The site on bacterial ribosome-binding factor A posed a mixed chemical problem. Acidic side chains and exposed backbone lay beside hydrophobic patches, across helix, strand and loop. A binder had to cover nonpolar surface while replacing the water it took from the polar groups. The binder here was a nanobody, numbered sequentially along its chain. All structures and binding outcomes were predicted by computer, not measured.

Target sequence: MSIKHERLEGTILKEVSEILSTVIKNPKYGFVTVTDVQVTRDISFANIYVSFLNTKDVKSQDRLEELKRVKGVVRGELAKRLKIRKVPELIFKIDDSIDKGNRIEEILEDLKKTKE

Starting nanobody: EVQLVESGGGLVEAGGSLRLSCVASGLTSGLKHMAWFRQVPGQEREFVSHIIWIIGSTYYADSVKGRFTISRDNAKNAMYLQMNELKPDDTAVYYCAAVNRRKSPLNSPEAYAFWGQGTQVTVSS

The two are predicted to dock like this:
């Protein structure tokens, strides 16, 4: 990846983080952290990895679906801030990198695979 | 392309404090993630703390939450680890780690491309 491409990913990470935390104030999302941004080489898509804090009672997947519903608003705000010719489509994904290792449900799913 | 240099390790009594520093140099404009790991001889490197470089969001291993604080200084390209209420179990070599683009979970050593040489922290009882 070029240095310019990596700088774009960093800029998008910063701007989307600000947009999610200050412009979109929906309590359904709780506390949302953008943990990484990966943009395709042709800048057609940006994978926006997110983590949801303090959400034991609400599954991250449900919060992700709510976030997807505001994708257009987030992209519109991003376009205003970036001032670049091509603004990528946003794809929100759950980042579980901090929660790795203690999920019994994940173990059970793996056991189902091995029995087949 | 990125060089990391740790400092601030040393010998301290249990209950004491130390502050570690990690200075990054070289091609640092693309850095997105920095972390602290630690290692006891004969064991694998253990995740301690992580910071999302660009926005300052922080994460901690359960064993250090409430006692350790990770922070950054963008102007100096420096990351810090404030370690309070140190315990003998915190004795280890502490490593600074960094990556521009992650390919693995950020609490895993495999996520990080650049590593420092380490600084020894020894906590006496």
């Amino acid at each position: 990846m070029s240095i310019k491409h990596e700088r774009l990913e960093g800029t998008i990470l910063k701007e989307v983080s600000e947009i999610l935390s200050t412009v979109i104030k929906n309590p359904k999302y709780g506390f949302v952290t953008v943990t990484d941004v990966q943009v395709t080489r042709d800048i057609s898509f940006a994978n926006i990895y997110v983590s949801f804090l303090n959400t034991k009672d609400v599954k991250s997947q449900d919060r992700l679906e709510e976030l997807k519903r505001v994708k257009g608003v987030v992209r519109g705000e991003l376009a205003k801030r970036l001032k670049i010719r091509k603004v990528p489509e946003l794809i929100f994904k759950i980042d579980d990198s901090i929660d790795k290792g203690n999920r019994i449900e994940e173990i059970l799913e793996d056991l189902k695979k091995t029995k087949e | 392309e990125v060089q990391l240099v740790e400092s601030g390790g040393g010998l301290v009594e249990a209950g004491g404090s130390l502050r570690l520093s990690c200075v990054a140099s070289g091609l640092t404009s693309g850095l997105k993630h920095m972390a602290w790991f630690r290692q006891v001889p004969g064991q694998e490197r253990e995740f301690v703390s992580h910071i999302i470089w660009i926005i300052g969001s922080t994460y901690y291993a359960d064993s250090v939450k409430g006692r350790f604080t990770i922070s950054r200084d963008n102007a100096k390209n420096a990351m810090y680890l404030q370690m309070n209420e140190l315990k003998p179990d915190d004795t280890a070599v502490y490593y600074c780690a960094a990556v521009n683009r992650r390919k693995s979970p950020l609490n895993s050593p495999e996520a990080y491309a650049f590593w420092g040489q380490g600084t020894q922290v020894t906590v006496s009882s």

Each mutant carried one change and was compared with the template, the best design up to that point.

## Mutant 1: Arg101Asp

Arg101, in the binder's CDR3, formed a salt bridge with target Glu9, lay against Gln38 and hydrogen-bonded to the Val39 backbone. Predicted binding after Arg101Asp deteriorated, and the template was kept. No reliable pose emerged. Aspartate probably put a repelling charge near Glu9, and it could not donate the backbone hydrogen bond.

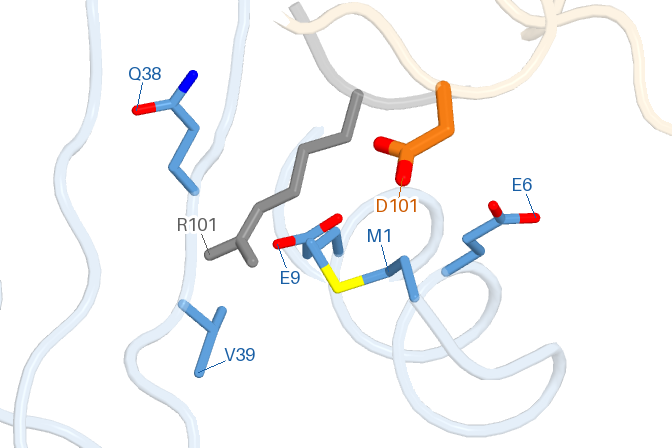
Arg101Asp near target Glu9, Gln38 and Val39, with the old side chain gray, the new one orange and target residues blue. Each close-up shows one of several predicted models, with close polar atoms joined by dashes; the text goes by what most predictions agree on, which may be fewer bonds.

## Mutant 2: Gly30Ala

The binder was changed by Gly30Ala in CDR1, where glycine only grazed target Glu6. What followed was a predicted enhancement, and the mutant became the template. Ala30 rested against target Ile3 and Glu6. Its methyl group likely filled a small gap beside the helix and may also have steadied the loop.

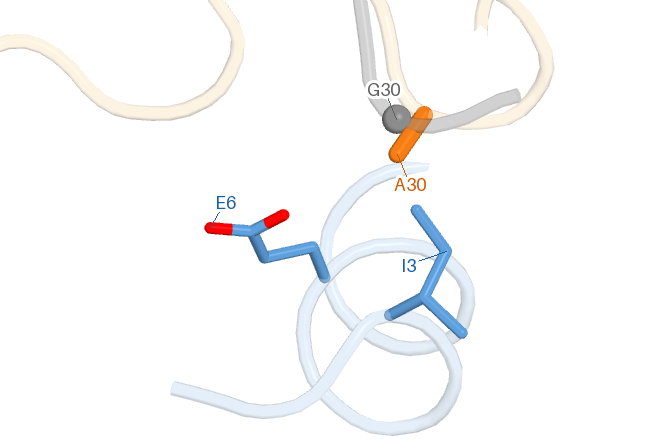
Gly30Ala with target Ile3 and Glu6.

## Mutant 3: Asn100Leu

Looked at Asn100Leu in CDR3, where asparagine sat against target Glu6 and hydrogen-bonded to it. The predicted call was greatly reduced binding, so the change was dropped. The complex could not be modelled with confidence. Leucine, though similar in size, may have covered the carboxylate without offering it a donor.

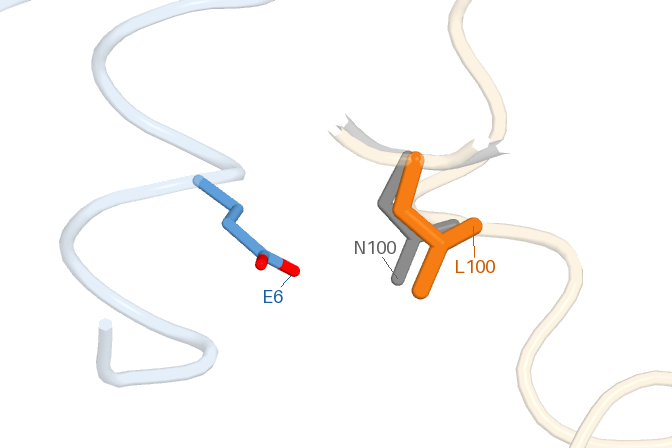
Asn100Leu beside target Glu6.

## Mutant 4: Ile52Leu

Ile52, in the binder's CDR2, packed against target Leu13 and Thr35. The computed effect of Ile52Leu on binding was negative, and the template stood. Leucine kept both partners, and binder Ile55 even gained contact with target Ser17, so the contacts did not explain the loss. Moving the side chain's branch point may have spoiled a close fit.

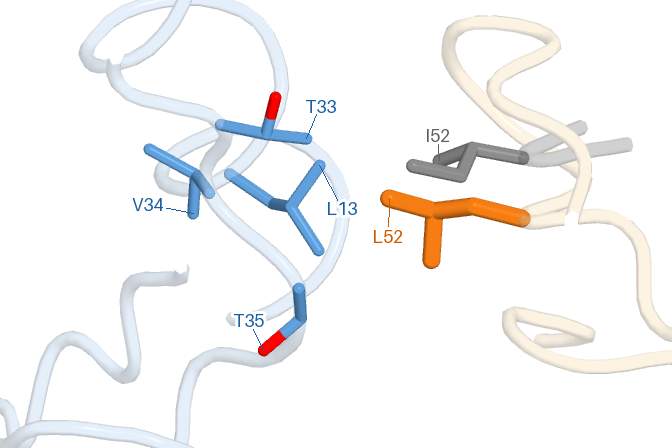
Ile52Leu with target Leu13 and Thr33 to Thr35.

## Mutant 5: Ile52Thr

Ile52Thr replaced the same isoleucine, between target Leu13 and Thr35, with a smaller, polar residue. Per the model, it probably impaired recognition of the target severely, and it was discarded. The binder's placement became uncertain. Threonine branches where isoleucine does, which suggested that this spot needed nonpolar bulk as well as shape.

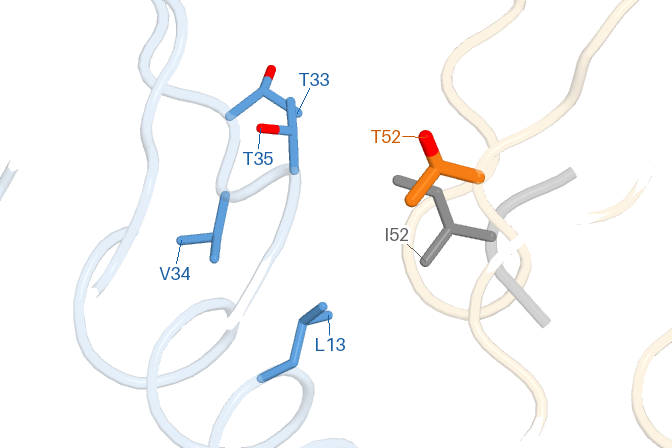
Ile52Thr near target Leu13, Val34 and Thr35.

## Mutant 6: Arg101Lys

In the current template, binder Arg101 touched target Met1 as well as Glu9, Gln38 and the Val39 backbone. Modelled binding after Arg101Lys deteriorated, so arginine stayed. Lysine only brushed Glu6 and Glu9, without the salt bridge or backbone bond. Binder Ala30 also lost target Ile3, and binder His33 lost a hydrogen bond to target Asp36. Positive charge alone seemed insufficient: arginine's longer reach and broad guanidinium group probably let it serve a carboxylate and the backbone together.

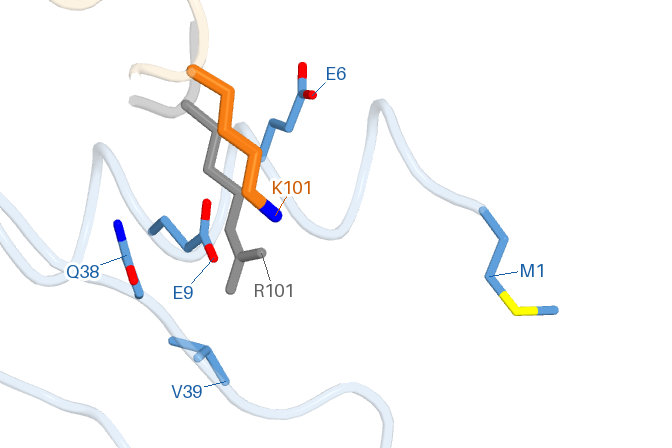
Arg101Lys with target Met1, Glu6, Glu9, Gln38 and Val39.

## Mutant 7: Lys32Ala

The binder was changed by Lys32Ala in CDR1, where lysine formed salt bridges with target Glu9 and Asp36 and hydrogen-bonded to the Val37 backbone. A large predicted impairment followed, and the mutant was set aside. No dependable pose was found. Alanine presumably left this cluster of oxygens, spanning helix and strand, without its central partner.

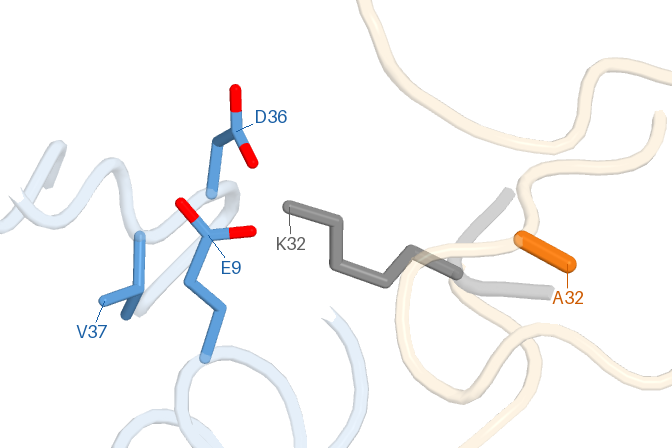
Lys32Ala near target Glu9, Asp36 and Val37.

## Mutant 8: Asn100Arg

Looked at Asn100Arg, which replaced the binder's hydrogen-bonding partner for target Glu6 with a long cation. The predicted call was little difference in binding, and the template was retained. Arginine formed a salt bridge with Glu6 and reached target Ile3. Taken with the leucine result, this suggested that a donor for Glu6 mattered more than charge. The extra contacts may have been offset by the cost of ordering a flexible side chain.

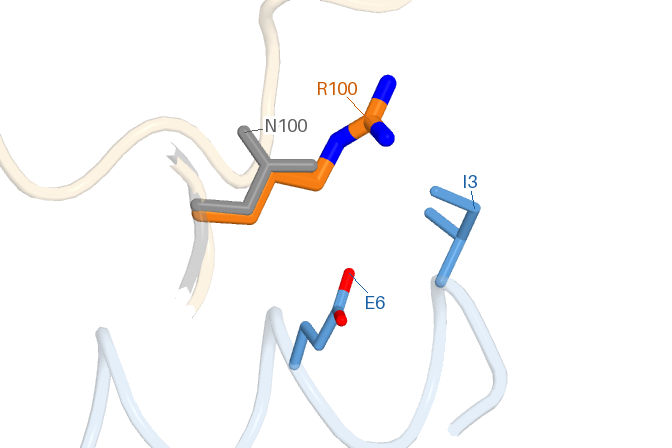
Asn100Arg with target Ile3 and Glu6.

## Mutant 9: Tyr59Phe

Binder Tyr59, in CDR2, leaned on target Ile98. The predicted effect of Tyr59Phe, which removed only the hydroxyl, was positive, making this the new template. The ring stayed on Ile98, while binder Leu27 gained contact with target Ile3. The hydroxyl had shown no hydrogen bond to the target, so a wholly nonpolar ring may have been easier to bury.

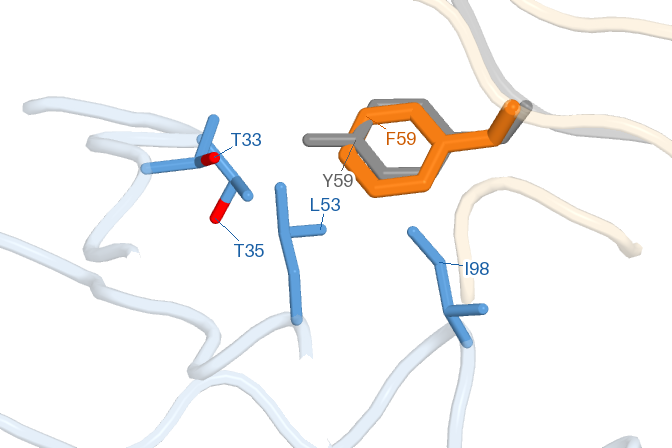
Tyr59Phe with target Thr33, Thr35, Leu53 and Ile98.

## Mutant 10: His33Arg

Binder His33, in CDR1, lay against target Asp36 and hydrogen-bonded to it. Per the model, His33Arg probably weakened recognition sharply, and it was not kept. It gave no trustworthy pose. Although the charge suited an aspartate, arginine was likely too long for the ring's space, and binder Lys32 and Arg102 already paired with Asp36.

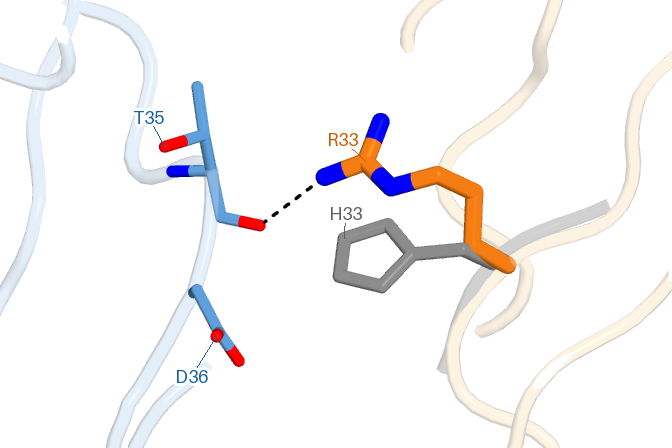
His33Arg beside target Thr35 and Asp36.

## Mutant 11: Lys32Arg

Lys32Arg put a larger cation where the binder's lysine joined target Glu9, Asp36 and the Val37 backbone. Predicted binding deteriorated greatly, and lysine was retained. Arginine preserved those interactions and added target Leu13 and the Glu6 backbone, but its neighbours paid. Binder Ala30 lost Glu6, His33 lost its hydrogen bond to Asp36, and Arg102 traded packing on Asp36 for a backbone hydrogen bond to it. The site appeared sized for lysine's compact ammonium group, with guanidinium disturbing the surrounding fit.

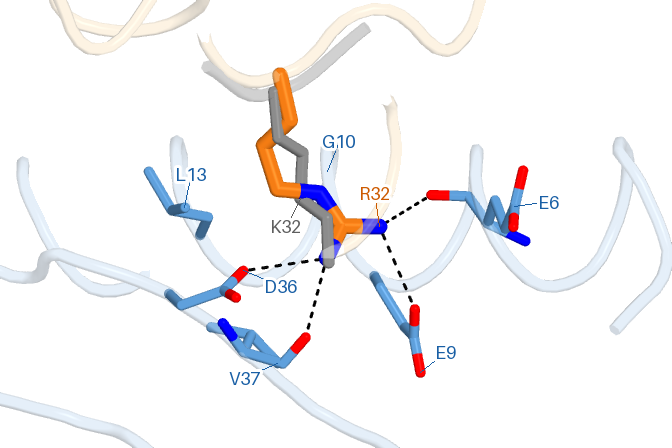
Lys32Arg with target Glu6, Glu9, Leu13, Asp36 and Val37.

## Mutant 12: Ile54Ala

The binder was changed by Ile54Ala in CDR2, where isoleucine covered target Gly10, Leu13 and Lys14. The modelled consequence was a major impairment, so the template stood. Alanine scarcely reached those residues. Because Gly10 has no side chain, it probably left a hollow on the helix that a larger nonpolar group had to fill.

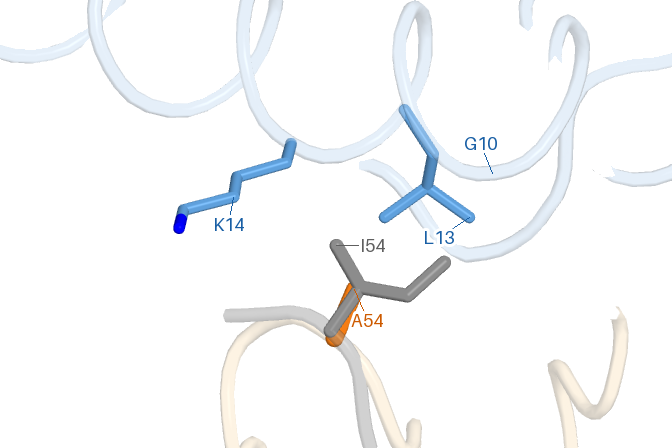
Ile54Ala with target Gly10, Leu13 and Lys14.

## Mutant 13: Leu106Ser

Looked at Leu106Ser in CDR3, at a residue that hydrogen-bonded to target Ser97 through its backbone. The predicted call was much weaker binding, and the change was dropped. The pose became unreliable. Serine has the same backbone groups, so the contact did not explain this. The leucine side chain may have helped hold the loop in shape.

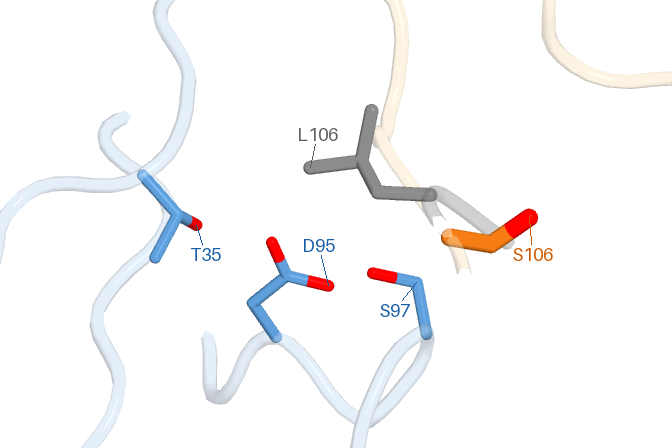
Leu106Ser laid onto the earlier design's pose, near target Thr35, Asp95 and Ser97.

## Mutant 14: Ile52Pro

Ile52Pro put a rigid ring at the binder position that packed on target Leu13 and Thr35. Its computed effect on binding was strongly negative, and isoleucine stayed. No convincing arrangement of the complex was obtained. Proline lacks both isoleucine's reach and a backbone NH, so it may have harmed the packing and the shape of CDR2 together.

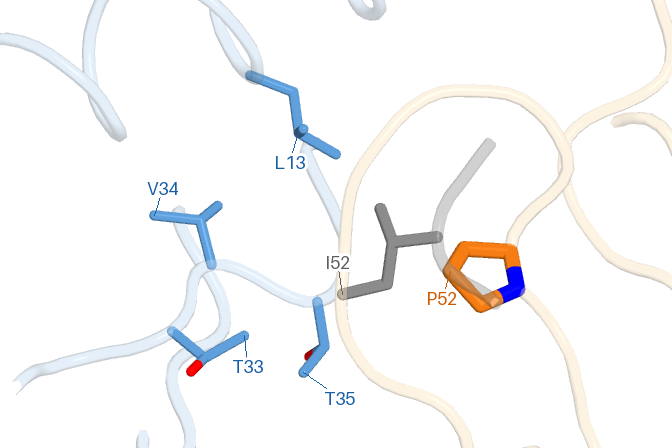
Ile52Pro near target Leu13, Thr33 and Thr35.

## Mutant 15: Ile55Arg

Binder Ile55, in CDR2, rested on target Leu13 and Ser17. Per the model, Ile55Arg probably impaired recognition heavily, and it was discarded. The binder could not be placed reliably. The change likely removed nonpolar cover from Leu13 and brought a positive charge close to target Lys14.

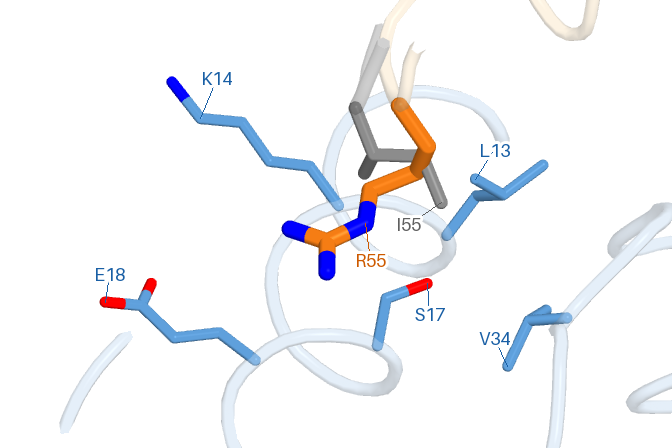
Ile55Arg with target Leu13, Lys14, Ser17 and Glu18.

## Mutant 16: Ser104Gly

Ser104, in the binder's CDR3, had no consistent contact with the target. Predicted binding after Ser104Gly improved, and the mutant became the template. Glycine made no steady contact either. Elsewhere, binder Phe59 gained target Thr35, while Arg102 lost its backbone hydrogen bond to target Gln38. These shifts did not clearly account for the gain; glycine may have allowed a more comfortable turn in the loop.

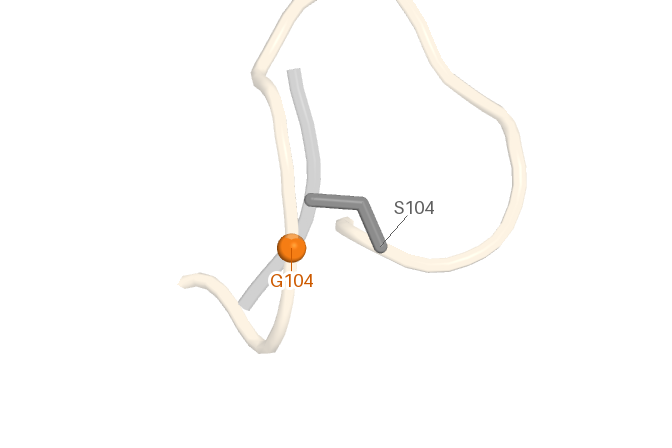
Ser104Gly, with no target residue close enough to be drawn.

## Mutant 17: His50Phe

The binder was changed by His50Phe in CDR2, where histidine made only glancing contact with target Ile98. A predicted enhancement followed, and the change was carried forward. Phe50 packed against Ile98, alongside Phe59, while binder His33 switched its hydrogen bond from target Asp36 to the Thr35 backbone. The larger, less polar ring probably made a better cover for the isoleucine.

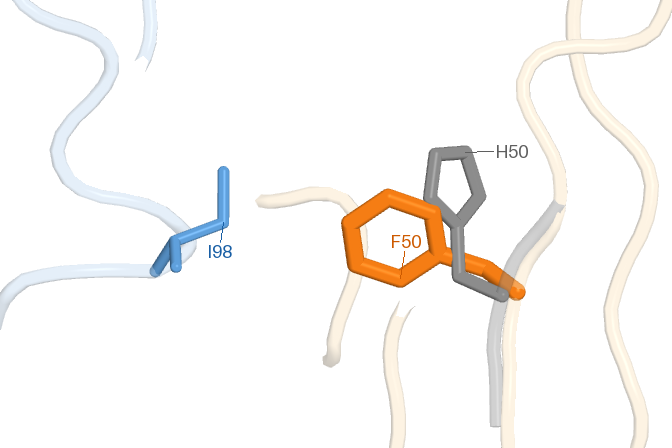
His50Phe beside target Ile98.

## Mutant 18: Asn107Ser

Looked at Asn107Ser in CDR3, where asparagine touched target Ser97 and hydrogen-bonded to its backbone. The predicted call was essentially unchanged binding, so the template was kept. Serine held that bond and added one to the target Gly101 backbone. Binder Phe50 moved from Ile98 to Ser97, Phe59 also lost Ile98, and Phe47 took it up. Binder Glu46 came near the like-charged target Glu105. The gains and losses may simply have cancelled.

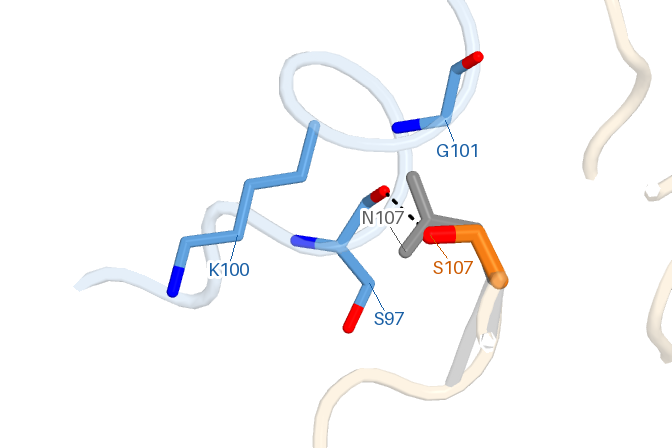
Asn107Ser with target Ser97, Lys100 and Gly101, the old binder laid onto the new pose.

## The final design

The best design was mutant 17, carrying Gly30Ala, His50Phe, Tyr59Phe and Ser104Gly. It was predicted to bind far better than the starting nanobody, with a confidently modelled interface.

Final sequence: EVQLVESGGGLVEAGGSLRLSCVASGLTSALKHMAWFRQVPGQEREFVSFIIWIIGSTFYADSVKGRFTISRDNAKNAMYLQMNELKPDDTAVYYCAAVNRRKGPLNSPEAYAFWGQGTQVTVSS

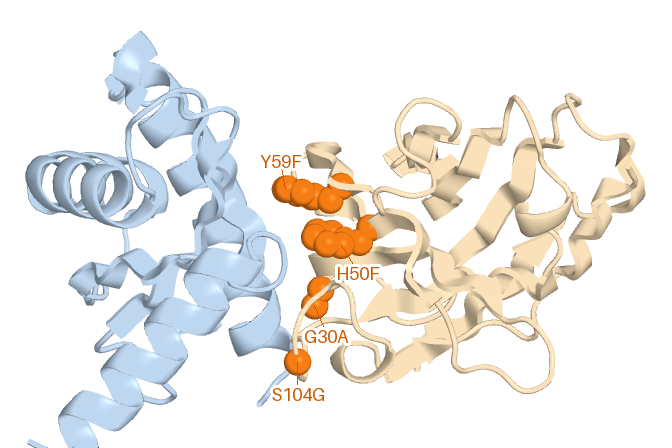
The final complex, with the target pale blue, the binder pale orange and side chains that differ from the start as orange spheres.

## What the target asked of a binder

On the acidic part of the site, the predictions favored donors of particular shapes. Binder position 32 wanted lysine for target Glu9 and Asp36, whereas position 101 wanted arginine for Glu9 and the Val39 backbone. Histidine suited position 33 better than arginine, and either asparagine or arginine served target Glu6 from position 100. Binder Arg102 paired with target Asp36 and Asp95 but was never varied.

On the nonpolar parts, they favored isoleucines at binder positions 52, 54 and 55 around target Leu13, phenylalanines at 50 and 59 against target Ile98, and alanine at 30 beside target Ile3. In CDR3, glycine at 104 and leucine at 106 were preferred, perhaps for loop shape, with a small polar residue at 107 for the target Ser97 backbone.

The predictions argued against facing the target's carboxylates with acidic or purely nonpolar replacements for these donors, and against shrinking, reshaping or charging the isoleucine patch. Lysine and arginine were not interchangeable in the models, and added contacts did not always bring stronger predicted binding.